The starting design is a nanobody modelled against a largely helical face of an acyl carrier protein from Actinomycetes. All structures and outcomes here are computed, so each change in binding is a prediction rather than a measurement.

Target sequence: MTQVMSNRMNELREVVAEVLEVEPEEITETSHFVDDHDADSLRAIEILARLEKMYKIEIPQTELPKMENLRAVHDVVKQYAGWQD

Starting nanobody: EVQVVESGGGLVQPGGSLRLSCAASGFSSGFYILLMAWYRQAPGNQHERVAIIDEKGRSLYRDSVKGRFTISRDNAKNTGYLQMNSLKSEDTAVYYCATYLIQRSDFSELYEYWGQGTQVTVSS

Predicted complex (target, then binder):
């Protein structure tokens, strides 16, 4: 369980880092995409679209305001992909 | 060869309207456009993203253009549009279309292509 969660968190970190054009090691679970990584808010739709393709899920656009750090992204994807702890 | 061509720029008075077009071509049917974005650059400034739209029509806008600009796309024609209303002098810039292609068989990579830009000038 812990190893599966770590692997999934690392997958999400890699996608987010690619979209934000930063190194994965710069992103923590709680670092804020806009405030800490200079992301513009329009990057959120890139992240959403990439994750929908990667995990073959549909995430409502209403979730976009929540997706402000890696932990929040993980929690949204977990909900729609049906990941279990 | 993938080509992205913008059109529709020009000179307009403040309060006027323009519609920009972005036509993408030169890629095989194994690819499609996941995302289209409009950027603009005024002299001496960095590129700034103005609007973005995904293949499902979900869109986001820069705060300074919300309510005035509308991004749309026609997936069958691989063409995107930016309707610009209530134009202001601060909207003066070269506008660039960026397209992000993805393979139908492999979602791991996006391929980014840009046009040459189209000039928009808002002059009072």
């Amino acid at each position: 369980m812990t190893q599966v969660m770590s692997n999934r968190m690392n997958e999400l970190r890699e996608v987010v880092a690619e979209v934000l054009e930063v190194e994965p090691e710069e992103i923590t679970e709680t670092s804020h995409f806009v405030d800490d990584h200079d992301a513009d808010s329009l990057r959120a739709i890139e992240i959403l679209a990439r994750l929908e393709k990667m995990y073959k899920i549909e995430i409502p656009q209403t979730e976009l305001p929540k997706m402000e750090n890696l932990r929040a992204v993980h929690d949204v994807v977990k909900q729609y992909a049906g990941w279990q702890d | 060869e993938v080509q992205v061509v913008e059109s529709g720029g020009g000179l307009v008075q403040p309060g006027g309207s323009l519609r920009l077009s972005c036509a993408a071509s030169g890629f095989s049917s194994g690819f499609y456009i996941l995302l289209m974005a409009w950027y603009r650059q005024a002299p001496g400034n960095q590129h700034e993203r103005v609007a973005i739209i995904d293949e499902k029509g979900r869109s986001l806008y820069r705060d300074s253009v919300k309510g005035r600009f509308t991004i749309s796309r026609d997936n069958a024609k691989n063409t995107g549009y930016l309707q610009m209303n209530s134009l202001k002098s601060e909207d003066t810039a070269v506008y660039y279309c960026a397209t992000y292609l993805i393979q139908r068989s492999d979602f791991s990579e996006l391929y980014e292509y840009w046009g040459q830009g189209t000039q928009v000038t808002v002059s009072s």

Residues are numbered sequentially along each chain, without an antibody numbering scheme. The binder's CDR2 loop rests I52 and L60 on the target's hydrophobic L42 and I45, and forms salt bridges to target E52 and K53. CDR1 lies along target E46, A49 and K53, while CDR3 reaches target R50 and K53. Each variant is built from and compared with the template, the best design so far.

What happens with Y to H at position 32 and L to I at position 60? The tyrosine hydrogen-bonds to target K53, and the leucine touches target L42, I45 and L64.

Result: Predicted affinity decreases sharply. The variant cannot be placed reliably on the target, and neither substitution can be singled out as the cause.

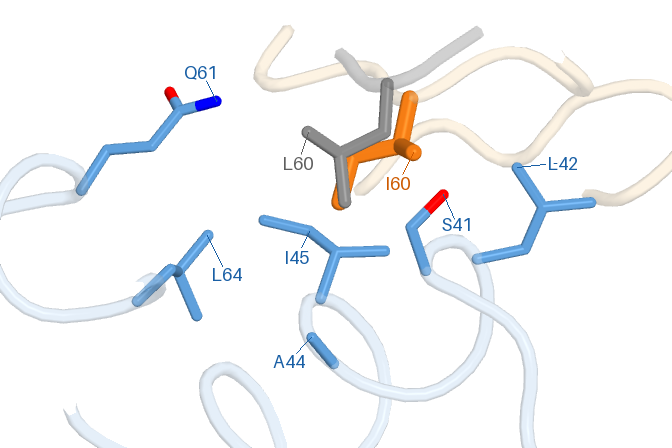
L to I at position 60 near target L42, I45 and L64, with the old side chain gray, the new one orange and target residues blue. Here and below, any dashes link polar atoms that lie close in one sampled model; only those that persist from model to model count as bonds in the text.

What about E to Y at position 55 together with F to E at position 107? Both original residues meet target K53, the glutamate through a salt bridge and the phenylalanine through packing.

Result: This variant is predicted to bind more tightly and becomes the template. Binder Y55 lies against target A49 and K53 and hydrogen-bonds to target E52. Binder E107 keeps the K53 contact and adds a salt bridge to target K56. Binder Y32, L34 and D54 also gain packing. Either substitution, or both, could be responsible.

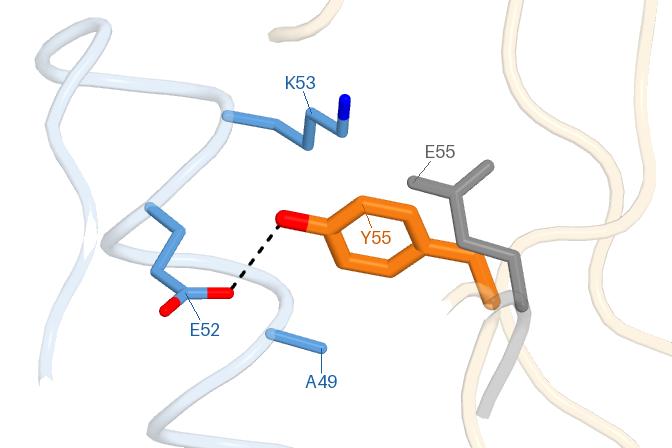
E to Y at position 55, with target A49, E52 and K53.

How does L to A at position 60 fare? In this template, the leucine sits against target L42 and I45.

Result: Predicted affinity increases, and the alanine is carried forward. It touches target S41 and L42, while binder D54 gains contact with target A49. A smaller side chain may let CDR2 settle more comfortably against the helix.

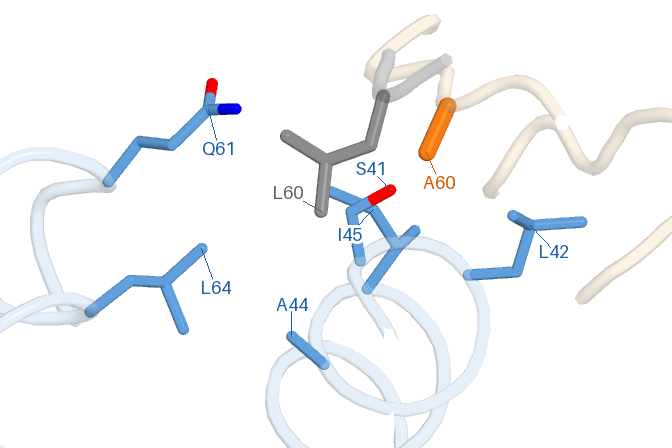
L to A at position 60, with target S41, L42 and I45.

What does D to N at position 54 do? The aspartate rests against target I45 and A49.

Result: Predicted affinity falls steeply, and no dependable binding arrangement emerges. Asparagine is similar in size but uncharged. The aspartate might help shape the loop, though its target contacts do not explain the loss.

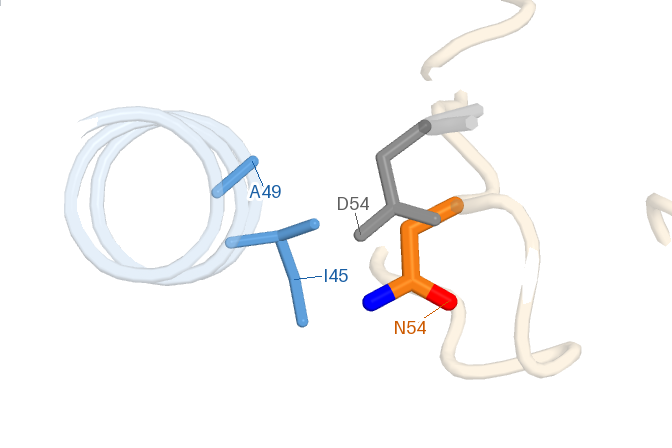
D to N at position 54, with target I45 and A49.

What follows from Y to L at position 32? The tyrosine both packs against target K53 and hydrogen-bonds to it.

Result: Predicted binding is essentially unchanged, so the template stays. Leucine keeps the packing without the hydrogen bond, suggesting that the bond adds little.

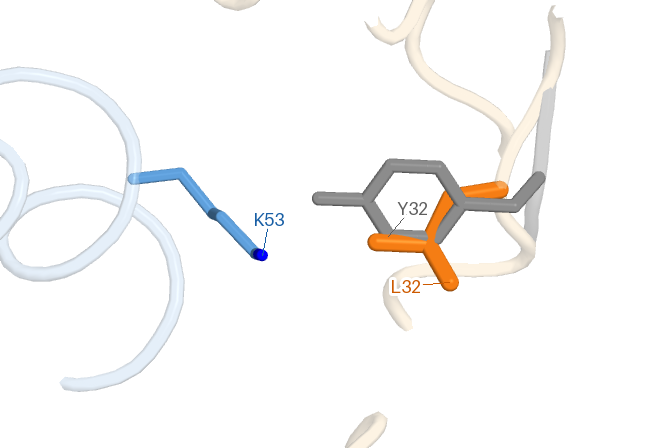
Y to L at position 32, beside target K53.

How about K to R at position 56 with Y to Q at position 61? The binder's lysine forms a salt bridge with target E52, while the tyrosine only grazes target S41 and L42.

Result: Predicted affinity holds about level, and neither substitution is kept. Arginine preserves the bridge and reaches target E58, glutamine remains peripheral, and binder E107 gains a salt bridge to target K53. The added contacts bring no evident net benefit.

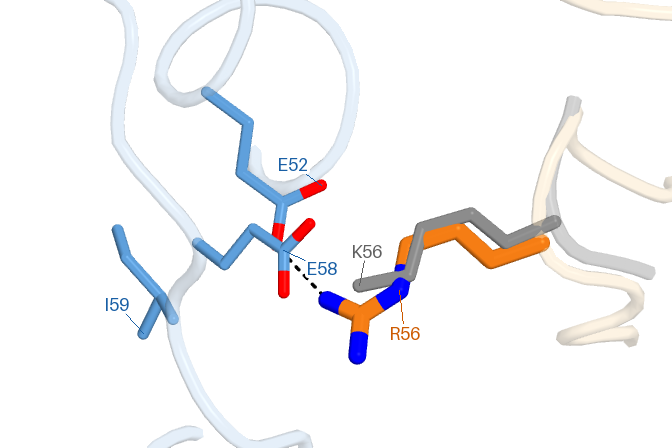
K to R at binder position 56, with target E52, E58 and I59.

What happens with E to F at position 107, restoring the starting residue? In the current template, the glutamate leans on target K53.

Result: The variant is predicted to bind much more weakly. Phenylalanine touches target K53 and K56, but binder I102 loses its contact with K53. A negative charge probably suits these lysines better than an aromatic ring does.

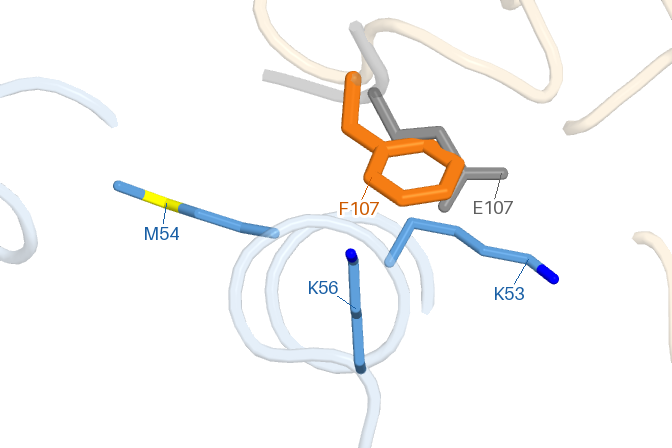
E to F at position 107, with target K53, M54 and K56.

What is the effect of L to I at position 110? The leucine lies against target R50.

Result: There is no appreciable change in predicted affinity, and leucine stays. Isoleucine makes the same contact, so either shape seems acceptable.

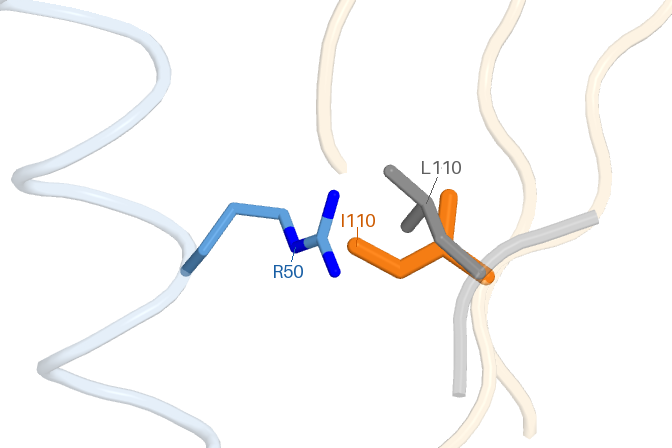
L to I at position 110, beside target R50.

How does Y to W at position 55 play out? The tyrosine contacts target A49 and K53 and hydrogen-bonds to target E52.

Result: Predicted affinity decreases. Tryptophan retains only the K53 contact, and binder D54 loses touch with target I45 and A49. The larger ring lacks tyrosine's hydroxyl and may also push the loop away from the helix.

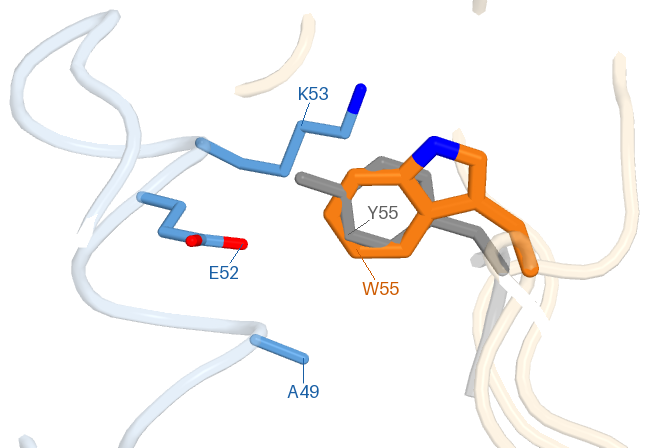
Y to W at position 55, with target A49, E52 and K53.

What comes of L to F at position 34 plus A to V at position 60? The leucine touches target A49 and K53, and the alanine touches target S41 and L42.

Result: The pair causes a large decrease in predicted affinity. Phenylalanine adds target R50, valine trades target S41 for I45, and binder E107 gains a salt bridge to target K53. However, binder Y32 and D54 lose their packing on the target. Extra bulk may displace these neighbours, but the two substitutions cannot be separated.

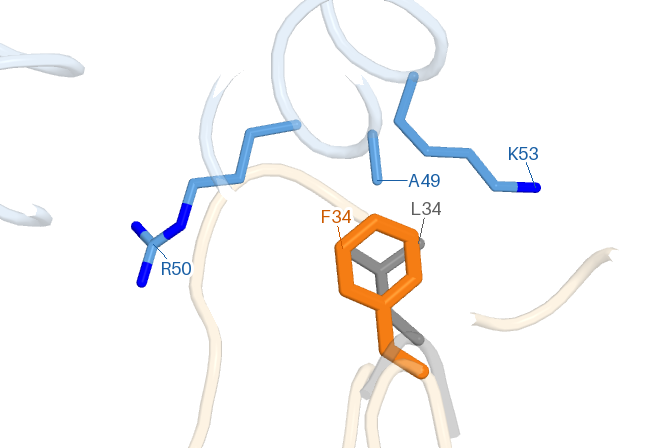
L to F at position 34, with target A49, R50 and K53.

What about R to Q at position 58? The arginine lies along target L48 and Q61 and forms a salt bridge with target E52.

Result: Much weaker binding is predicted. Glutamine touches and hydrogen-bonds to target Q61 but gives up L48 and the bridge, while binder D54 loses target A49. Arginine's charge and reach probably both matter.

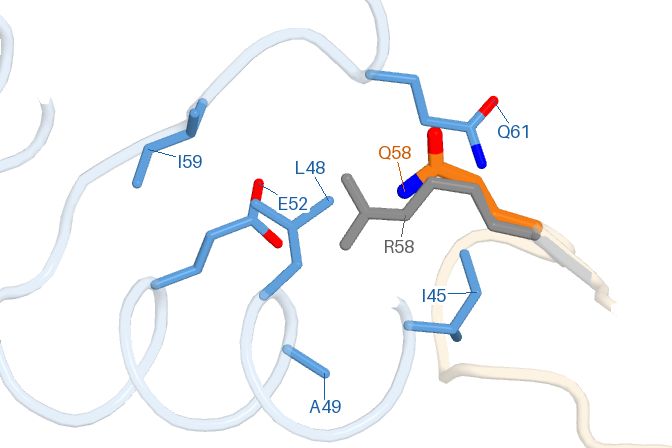
R to Q at position 58, with target L48, E52 and Q61.

What does I to K at position 52 do? The binder's isoleucine sits on target L42 and I45.

Result: Predicted affinity drops sharply, and the variant has no reliable placement. A likely reason is the cost of burying a charge against hydrophobic side chains.

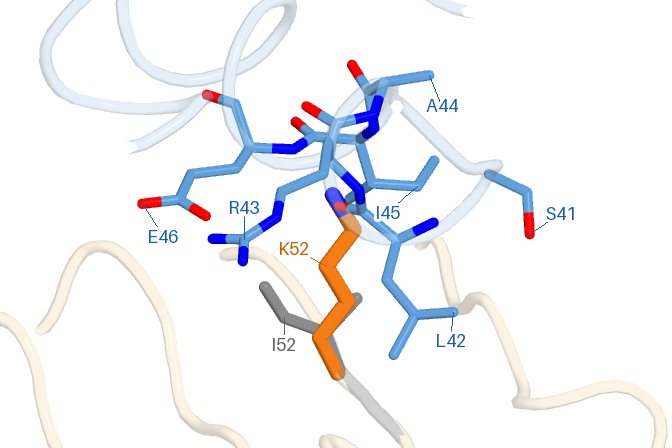
I to K at position 52, overlaid on the template's pose near target L42, I45 and E46.

How does E to I at position 107 compare? The glutamate being replaced contacts target K53.

Result: This variant is predicted to bind more weakly. Isoleucine touches target M54 instead, and binder I102 also loses target K53. The hydrophobic contact apparently cannot replace an acid near the target's lysines.

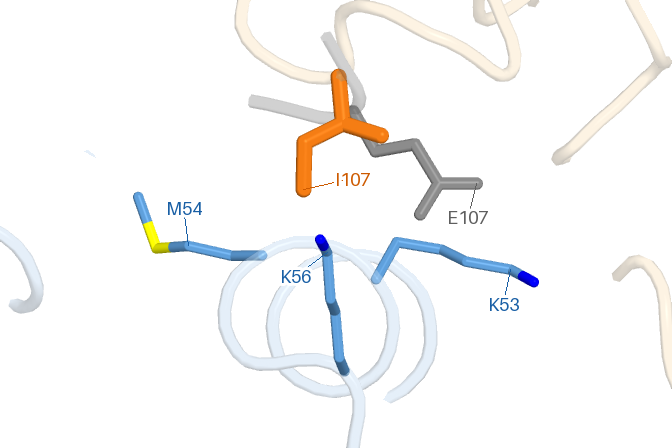
E to I at position 107, with target K53, M54 and K56.

What follows from R to S at position 58? The arginine spans target L48 and Q61 and pairs with target E52.

Result: Predicted affinity decreases greatly. Serine offers only a hydrogen bond to target Q61. Binder Y55 loses target A49, and binder D54 loses its packing and ends up near the like-charged target E52. This suggests that arginine also helps position the surrounding loop.

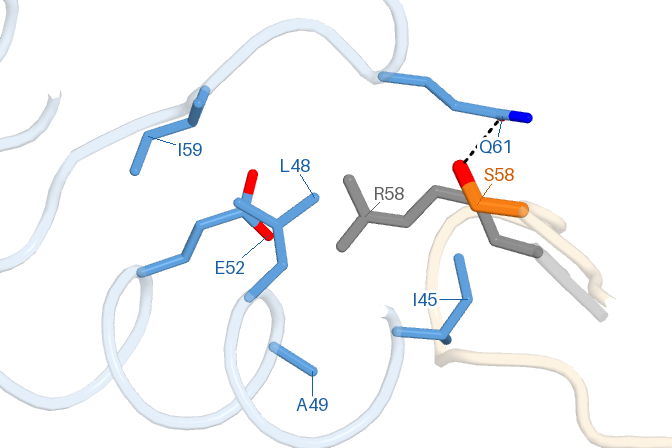
R to S at position 58, with target L48, E52 and Q61.

And E to L at position 107? Here too, the template's glutamate rests against target K53.

Result: Predicted affinity decreases, although leucine touches both target K53 and K56. With phenylalanine, isoleucine and leucine all trailing glutamate, charge is the likeliest explanation.

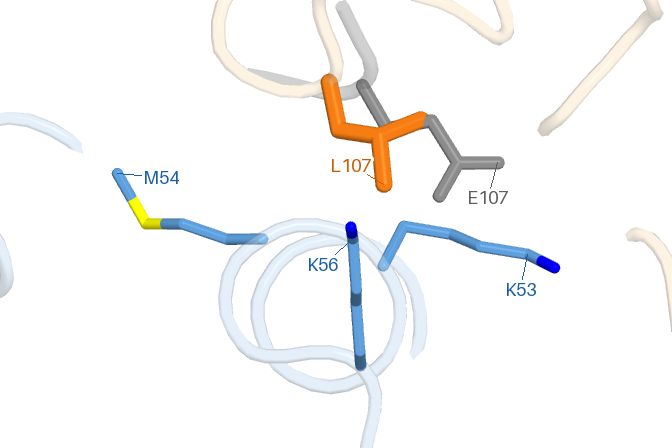
E to L at position 107, with target K53, M54 and K56.

What is the effect of L to Y at position 35? The leucine contacts target E46.

Result: Predicted affinity increases, and the tyrosine joins the template. It stretches across target E46, A49 and R50. Binder R49 gains a hydrogen bond to the backbone of target D38, and binder I52 picks up target E46, though binder D54 loses target A49. The ring probably covers helix surface that leucine leaves open.

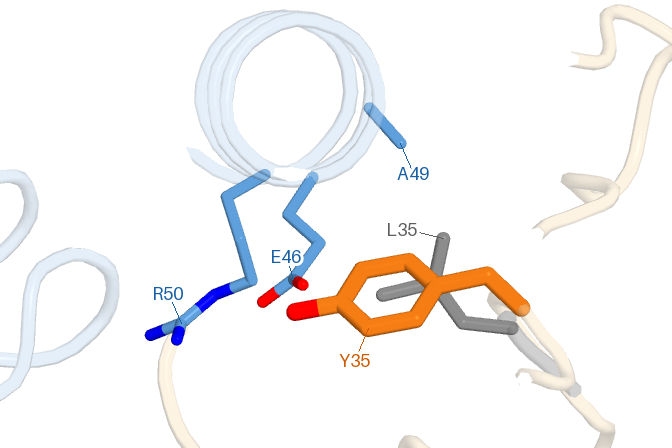
L to Y at position 35, with target E46, A49 and R50.

What happens with Y to R at position 32 alongside R to G at position 58? The tyrosine rests on target K53, while the arginine contacts target L48 and Q61 and bridges to target E52.

Result: The variant is predicted to bind far more weakly, with no trustworthy model of the complex. Losing binder R58 is costly in other variants, and a positive charge near target K53 could add repulsion, but their shares are unknown.

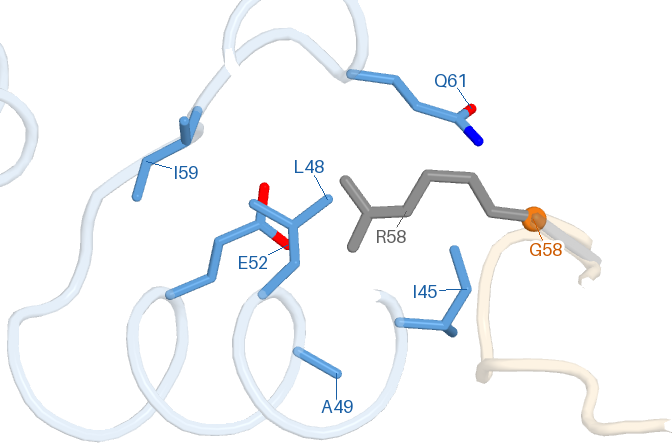
R to G at position 58, overlaid on the template's pose near target L48, E52 and Q61.

The best design overall combines L to Y at position 35, E to Y at position 55, L to A at position 60 and F to E at position 107. It is predicted to bind much more tightly than the starting nanobody, and its interface is modelled with confidence.

Final nanobody: EVQVVESGGGLVQPGGSLRLSCAASGFSSGFYILYMAWYRQAPGNQHERVAIIDYKGRSAYRDSVKGRFTISRDNAKNTGYLQMNSLKSEDTAVYYCATYLIQRSDESELYEYWGQGTQVTVSS

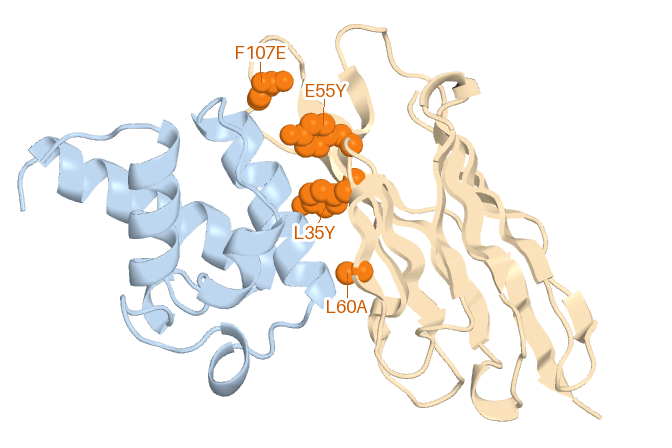
The final complex, with the target pale blue, the binder pale orange and side chains that differ from the start as orange spheres.

Against this target, the predictions favor a binder that follows the changing chemistry of the helix. At the hydrophobic patch around target L42 and I45, they favor nonpolar I52 and small A60 on the binder, with D54 retained nearby. Around target A49, they favor tyrosines at binder positions 35 and 55, the first for broad packing and the second for packing plus a hydrogen bond. Farther along, they favor opposite charges: the binder's long, positive R58 for target E52, and its acidic E107 for target K53 and K56.

The models tolerate leucine at binder position 32, isoleucine at 110, and arginine at 56 paired with glutamine at 61. They disfavor lysine at 52, asparagine at 54, tryptophan at 55, shorter neutral residues at 58, hydrophobic residues at 107, and added bulk at 34 and 60 together.